The binder, an antibody Fv, covered a largely helical surface of the CI repressor from Paracoccaceae, spanning the N-terminal helix, the turn and arginine-bearing helix after it, and two leucines later in the chain. All structures and binding outcomes were computational estimates, and none was measured.

Target sequence: MSYVAKIIAVFGGVRPMARTIGQPVSTVQSWKDRESIPDECKVEVLLCANRLGLGIVREDFFPTLPEDQQGAA

Starting design: VH: EVQLVQSGAEVKKPGESLKISCKGSGYTFTSYTIGWVRQMPGKGLEWMGFIHPKLSVINYAPSFQGQVTISADKSISTAYLQWSSLKASDTAMYYCARKESDDDYGGYDSWGQGTLVTVSS VL: DIQMTQSPSSLSASVGDRVTITCRASQSVDLLLAWYQQKPGKAPKLLIYAASSLQSGVPSRFSGSGSGTDFTLTISSLQPEDFATYYCQQNEAVFLTFGQGTKVEIK

The predicted pose of the binder on its target:
């Protein structure tokens, strides 16, 4: 499960996300297919999510660290 | 056959908690979002939010944010709608519905029978 | 949020009549519009999705048209079992919204 799939689901799908962030549907679909959002687009995605109260944080744009390697002791 | 079976009608007093359920069968529960819809007596349909069980994503309509909790238990294919402190204005029929998941064009193609919640002094 | 406004709020018609219900979105929803039928005491039933696609099991007398902001549900020959309230719903935005409903009564 990619971080992109989860972010897209938070927006309710590819089309709702594209509408909200002002990108073509094909662009958001390509992010889903590549499992990556370009770094230059992440800030706008975060700002749009925050404006709608969707609960996305900076950490959601990074792969989750393996639990056996985490430093949260 | 796709079925969504909701828990039975509830009669409650203001301030009480409540958790109503929606059990899905006849399909892969985790692959589809479950939406919740309120219908106040004599009124229209109001979309409350959804849960995507596989991705653990929950979304609320703005007017319901902080008012209810949507959740699911994947192990028993069940979605929930929950109040910590009911108000008389929560009196309504509540439906769960499954959205055709992988196509943004899809609608809510299967609905539960509804759960009537009555909150009165 | 995208507001969905249906017209008329109610109507009365005879069996066999052609009935038209409209739905206007406050912003474009492209083709991402669904129509539902709800009979008293029952859950809603999906009739039309993607503005014009007929849901399986729905009689062909129901049809949908439109795109963008203006949408129409048509019942070509009203039947007694079509007495119900009809709702449109957009699913193009993050927050889905229903129209206020149109009640169809048979004379």
């Amino acid at each position: 499960m990619s971080y992109v799939a989860k972010i897209i689901a938070v927006f309710g799908g590819v089309r709702p996300m594209a509408r909200t962030i002002g990108q073509p549907v094909s662009t958001v679909q390509s992010w889903k297919d590549r499992e990556s959002i370009p770094d230059e687009c992440k800030v706008e995605v975060l700002l749009c999510a925050n404006r709608l109260g969707l609960g996305i944080v900076r950490e959601d744009f990074f792969p989750t660290l393996p639990e056996d390697q985490q430093g949260a002791a | 056959e796709v079925q969504l079976v909701q828990s039975g009608a509830e009669v409650k007093k203001p301030g009480e908690s409540l958790k109503i359920s929606c059990k899905g069968s006849g399909y892969t529960f985790t692959s589809y979002t479950i939406g919740w819809v309120r219908q106040m007596p004599g009124k229209g349909l109001e979309w409350m939010g959804f849960i995507h069980p596989k991705l653990s994503v929950i979304n609320y309509a703005p007017s319901f944010q902080g008012q209810v909790t949507i959740s699911a238990d994947k192990s028993i294919s069940t979605a929930y709608l929950q109040w910590s402190s009911l108000k008389a204005s929560d009196t309504a029929m509540y439906y769960c519905a499954r959205k055709e998941s992988d196509d943004d064009y899809g609608g809510y193609d299967s609905w539960g029978q509804g759960t009537l919640v009555t909150v009165s002094s | 949020d995208i507001q969905m406004t249906q017209s008329p709020s109610s109507l009365s018609a005879s069996v066999g009549d052609r009935v038209t219900i409209t739905c206007r979105a406050s912003q474009s929803v492209d083709l991402l519009l669904a129509w539902y039928q709800q009979k008293p005491g029952k859950a809603p039933k999906l009739l039309i999705y993607a503005a014009s696609s007929l849901q399986s099991g729905v009689p062909s007398r129901f049809s949908g048209s439109g795109s963008g902001t203006d949408f129409t549900l048509t019942i070509s020959s009203l039947q007694p079992e079509d007495f119900a309230t009809y709702y449109c719903q957009q699913n193009e935005a993050v927050f889905l919204t229903f129209g206020q409903g149109t009640k169809v009564e048979i004379k």

Binder residues carry the prefix H: (heavy chain) or L: (light chain), and target residues have none. Numbering is sequential along each chain and follows no antibody scheme. Each step mutated the baseline, the best design up to that point, and was compared with it.

Step 1 introduced H:T33D + H:P53I, in CDR-H1 and CDR-H2, where neither original residue touched the target consistently. The complex was predicted to be more stable, and both mutations entered the baseline. The new residues also stayed clear of the target, but H:His52 now packed against Ala9, H:Leu55 against Ala5 and L:Val94 against Pro16. The benefit was probably indirect, perhaps a shift in how the loops sat, and could not be assigned to either mutation.

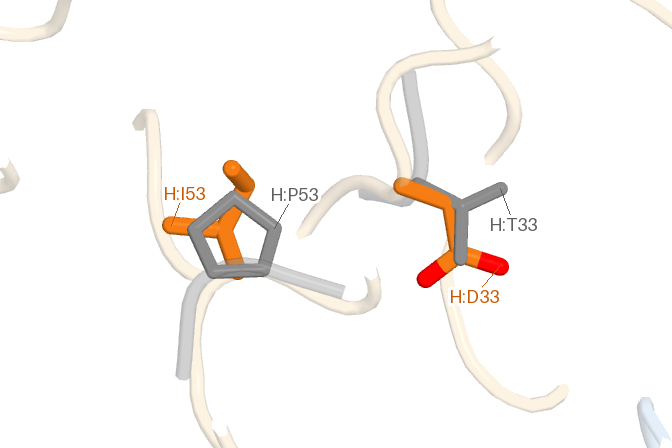
The sites of H:T33D + H:P53I, with old side chains in gray and new ones in orange; target residues, blue in the close-ups, are too distant to appear here. Throughout, dashed lines are the polar contacts of just the one model drawn; the text goes by what most predictions agree on, which may be fewer bonds.

Step 2 tested H:F50R + L:A93G. H:Phe50 in CDR-H2 lay against Gly12, and L:Ala93 in CDR-L3 grazed Pro16 and Arg19. The variant was predicted to bind more loosely and was dropped. H:Arg50 hydrogen-bonded to the Ala9 backbone, L:Gly93 brushed only Pro16, and L:Val94 lost its Pro16 contact. The new bond may not have repaid the loss of aromatic packing, or glycine may have loosened CDR-L3.

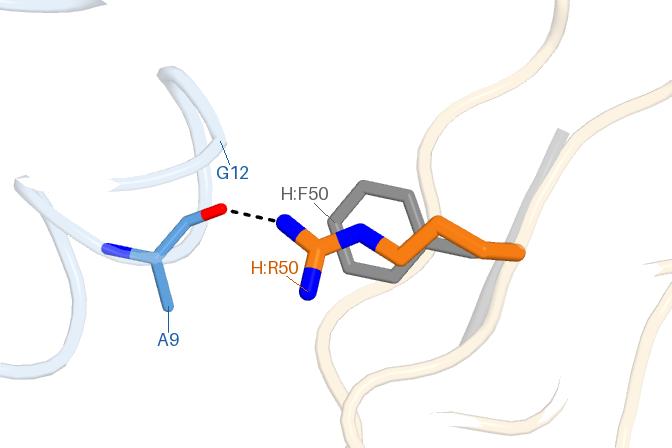
H:F50R beside target residues Ala9 and Gly12.

Step 3 combined H:D104P + L:S28N. H:Asp104 in CDR-H3 packed against Arg15 and hydrogen-bonded to its backbone, while the backbone of L:Ser28 in CDR-L1 bonded to Arg19. The result was a predicted loss of affinity. L:Asn28 kept the main-chain bond, but H:Pro104 retained only the packing, and neighbouring H:Tyr105 lost both its bond and its packing with Arg15. These losses pointed to the proline, although it was not tested alone.

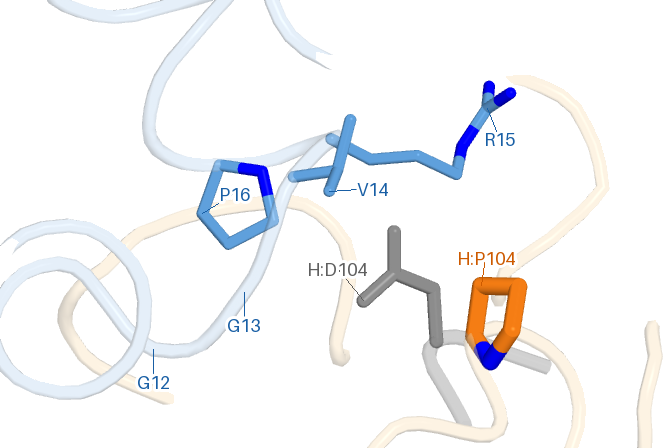
H:D104P with the target stretch from Gly12 to Pro16.

Step 4 replaced the same Arg15-binding aspartate through the single mutation H:D104Y. The modelled complex was less stable. H:Tyr104 packed against Arg15 without the backbone bond, and H:Tyr105 again disengaged. The small carboxylate side chain, well suited to accepting a backbone hydrogen bond, apparently also helped to position its neighbour.

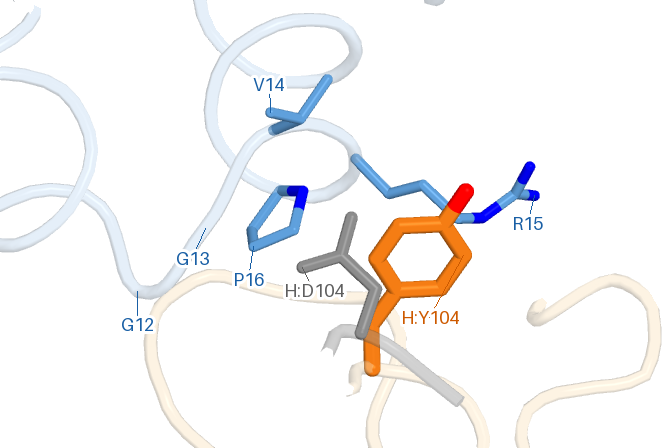
H:D104Y with target residues Gly12 to Pro16, including Arg15.

Step 5 made L:E92D + L:V94A in CDR-L3. L:Glu92 packed against Arg19 and formed a salt bridge with it, and L:Val94 contacted Phe11, Pro16, Leu52 and Leu54. Predicted binding was much weaker. L:Asp92 preserved both interactions with Arg19, whereas L:Ala94 reached only Phe11. An underfilled hydrophobic patch was the likelier cause, though the two mutations were not separated.

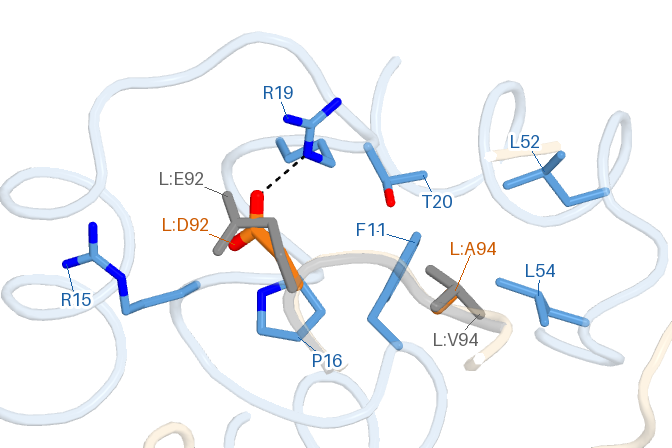
L:E92D + L:V94A among target residues that include Phe11, Pro16, Arg19, Leu52 and Leu54.

Step 6 paired H:F50D + L:F95M, replacing the phenylalanine against Gly12 and the one in CDR-L3 that rested on Leu52 and Leu54. Predicted affinity fell sharply. No reliable binding arrangement emerged, so new contacts could not be described. Removing both rings, with a charge put in place of one, may have cost too much nonpolar packing.

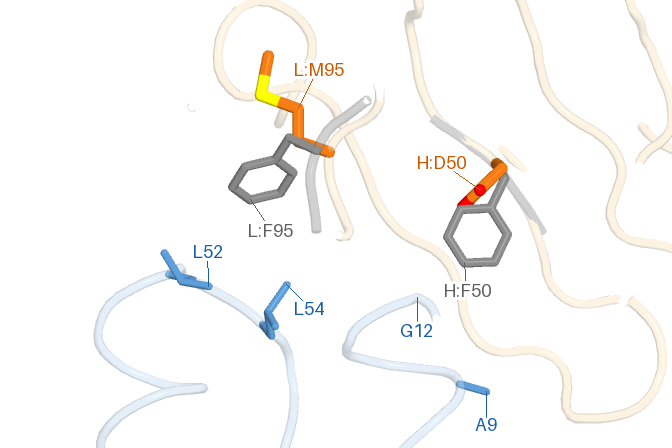
H:F50D + L:F95M overlaid on the earlier design's pose, near Ala9, Gly12, Leu52 and Leu54.

Step 7 introduced H:D102L at a CDR-H3 aspartate that only grazed Lys32. The complex was expected to be less stable. H:Leu102 found packing against Ala9, but H:Tyr105 no longer packed against Arg15. The added hydrophobic contact seemed to come at the expense of the loop's fit around the arginine.

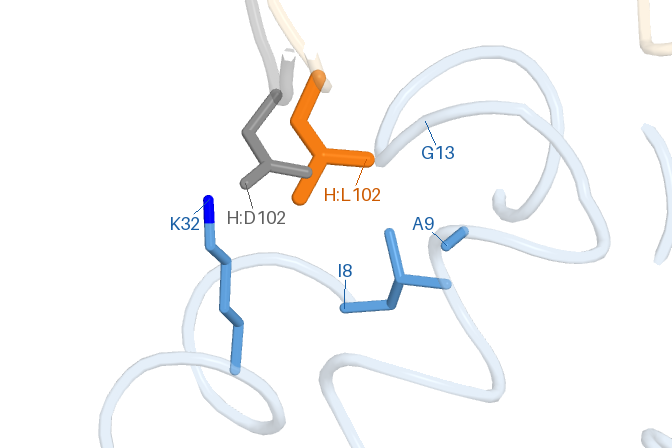
H:D102L with target residues Ile8, Ala9, Gly13 and Lys32.

Step 8 tested L:V94N, at the valine seated among Phe11, Pro16, Leu52 and Leu54. The variant was predicted to bind far more loosely, and its position on the target could not be modelled with confidence. Asparagine is close to valine in size, but its amide would find few partners among these nonpolar side chains. Together with step 5, this suggested that the site needed both bulk and hydrophobicity.

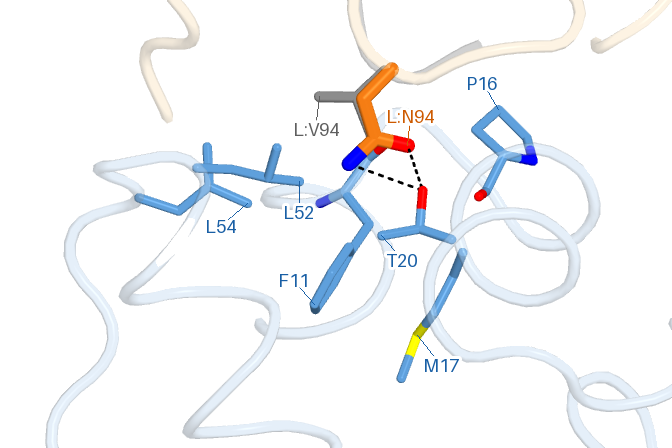
L:V94N with the surrounding target residues, including Phe11, Pro16, Leu52 and Leu54.

Step 9 made L:E92Q, neutralising the glutamate that packed against Arg19 and paired with its charge. This gave a predicted gain in affinity and became the baseline. L:Gln92 kept the packing without the salt bridge, while the L:Ser28 bond to Arg19 and the L:Val94 contact with Pro16 disappeared. These losses did not explain the gain. Possibly the salt bridge had not offset the cost of stripping water from the carboxylate.

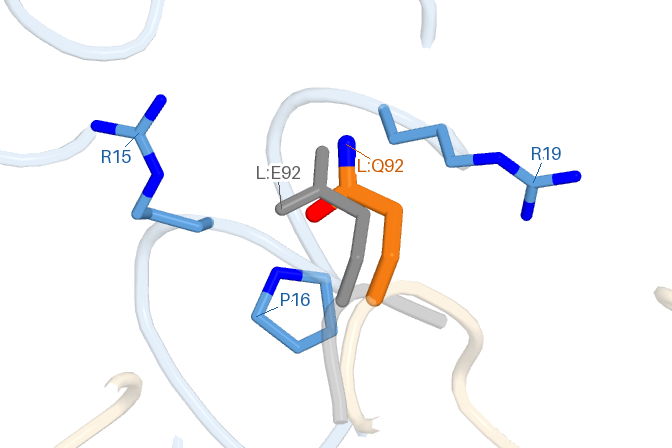
L:E92Q beside target residues Arg15, Pro16 and Arg19.

Step 10 combined H:D104Q + H:Y105D. Both original residues packed against Arg15 and hydrogen-bonded to it, and in this baseline H:Asp104 also touched Gly13. The computed stability of the complex decreased. H:Gln104 packed against Gly13, Arg15 and Pro16 but lacked the backbone bond, and H:Asp105 made only marginal contact with Arg15 despite its complementary charge. A new salt bridge from H:Asp102 to Lys32 apparently did not compensate.

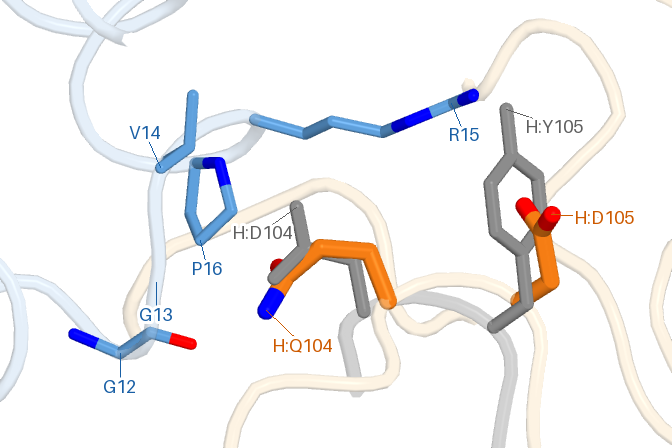
H:D104Q + H:Y105D along target residues Gly12 to Pro16.

Step 11 changed only the tyrosine that packed against and bonded to Arg15, through H:Y105I. Weaker binding was predicted. H:Ile105 scarcely reached Arg15 and H:Asp104 left Gly13, although H:Phe50 regained contact with Gly12. Tyrosine offers arginine a flat ring and a hydroxyl, and the absence of both from isoleucine and aspartate probably explained why neither substituted for it.

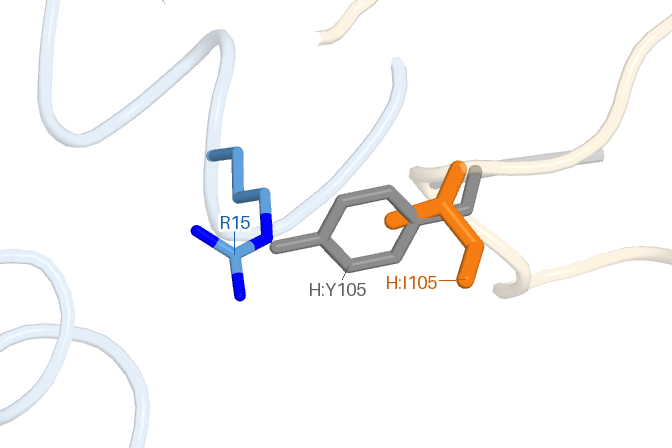
H:Y105I next to target residue Arg15.

Step 12 introduced H:K54M in CDR-H2, where the lysine lightly touched Met1. Predicted affinity was about unchanged, and the baseline was kept. H:Met54 made no persistent contact, consistent with a peripheral position that contributed little.

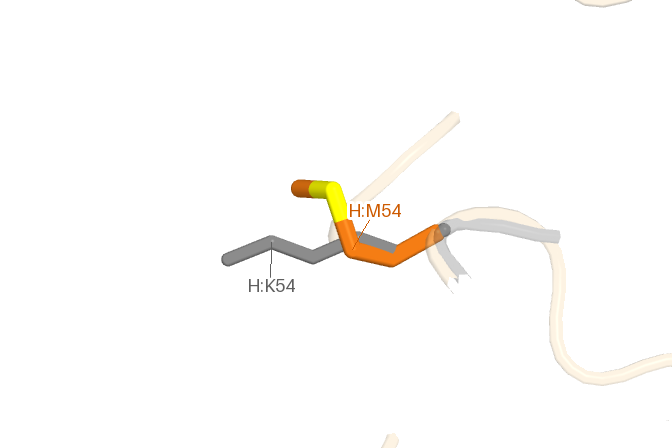
The site of H:K54M, with no target residue near enough to be drawn.

Step 13 tested L:Q92S, shortening the glutamine that packed against Arg19. The complex was predicted to be more stable, and the serine was carried forward. L:Ser92 hydrogen-bonded to Arg19 and the L:Ser28 backbone bond returned, while packing was lost between L:Ile2 and Arg19 and between H:Asp104 and Gly13. A small, neutral hydroxyl probably let the arginine settle among hydrogen-bond partners without burying another charge.

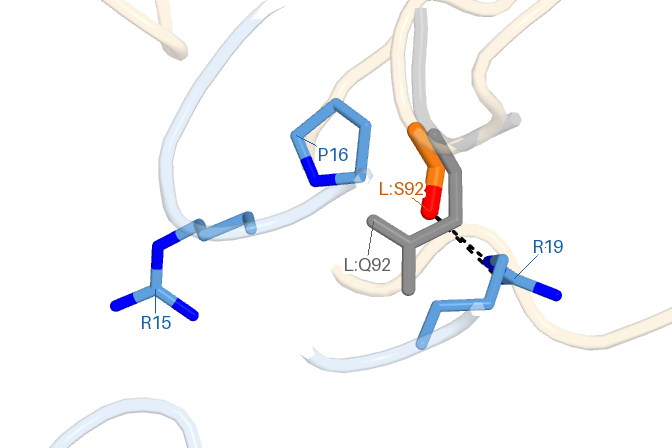
L:Q92S with target residues Arg15, Pro16 and Arg19.

Step 14 made H:N59G + H:Y108F. H:Asn59 in CDR-H2 hydrogen-bonded to the Val10 backbone, and H:Tyr108 in CDR-H3 had no regular contact with the target. The variant was predicted to bind more tightly, and both mutations joined the baseline. Neither new residue engaged the target, so the contacts offered no explanation and neither mutation could be credited alone. The Val10 bond was evidently dispensable in this combination.

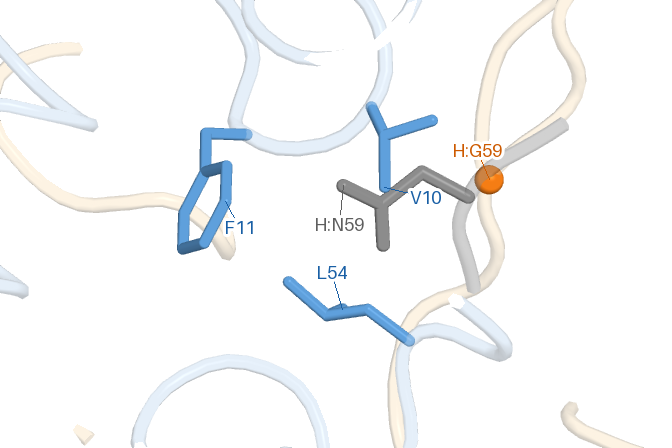
H:N59G near target residues Val10, Phe11 and Leu54.

Step 15 introduced H:H52F at the CDR-H2 histidine that packed against Ala9. A large loss of affinity was predicted, and the mutation was discarded. The modelling produced no dependable pose. The larger, nonpolar ring may have crowded the end of the helix or removed polar interactions that shaped the loop.

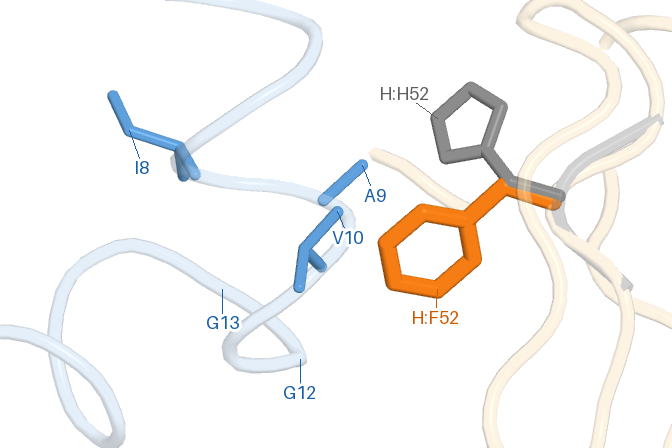
H:H52F overlaid on the earlier design's pose, near Ile8, Ala9, Val10, Gly12 and Gly13.

The best design was that of step 14, carrying H:T33D + H:P53I + H:N59G + H:Y108F + L:E92S. It had a confidently modelled interface and was predicted to bind far better than the starting design.

Final design: VH: EVQLVQSGAEVKKPGESLKISCKGSGYTFTSYDIGWVRQMPGKGLEWMGFIHIKLSVIGYAPSFQGQVTISADKSISTAYLQWSSLKASDTAMYYCARKESDDDYGGFDSWGQGTLVTVSS VL: DIQMTQSPSSLSASVGDRVTITCRASQSVDLLLAWYQQKPGKAPKLLIYAASSLQSGVPSRFSGSGSGTDFTLTISSLQPEDFATYYCQQNSAVFLTFGQGTKVEIK

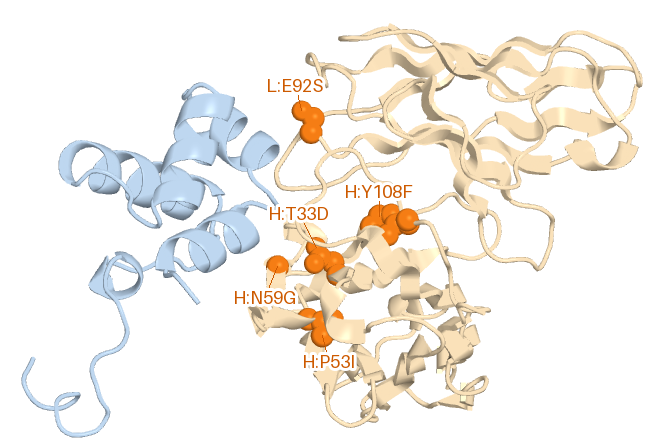
The final complex, with the target in pale blue, the binder in pale orange and the side chains that differ from the start as orange spheres.

Overall, the predictions favored hydrophobic cover of Phe11, Leu52 and Leu54 by L:Val94, with L:Phe95 also on the leucines. Along the N-terminal helix, they favored the compact ring of H:His52 at Ala9, flanked by the aliphatic H:Leu55 and H:Val57. Arg15 was best served by a short backbone hydrogen-bond acceptor, H:Asp104, beside a hydrogen-bonding aromatic, H:Tyr105, with L:Leu32 adding packing. Arg19 preferred a small, neutral, polar side chain at L:92, supported by L:Gln27 and the L:Ser28 backbone. The predictions argued against shrinking L:Val94 or making it polar, enlarging H:His52, disturbing the CDR-H3 contacts with Arg15 and, less certainly, placing a charge at H:50. Acidic partners for the target's arginines were not automatically an advantage.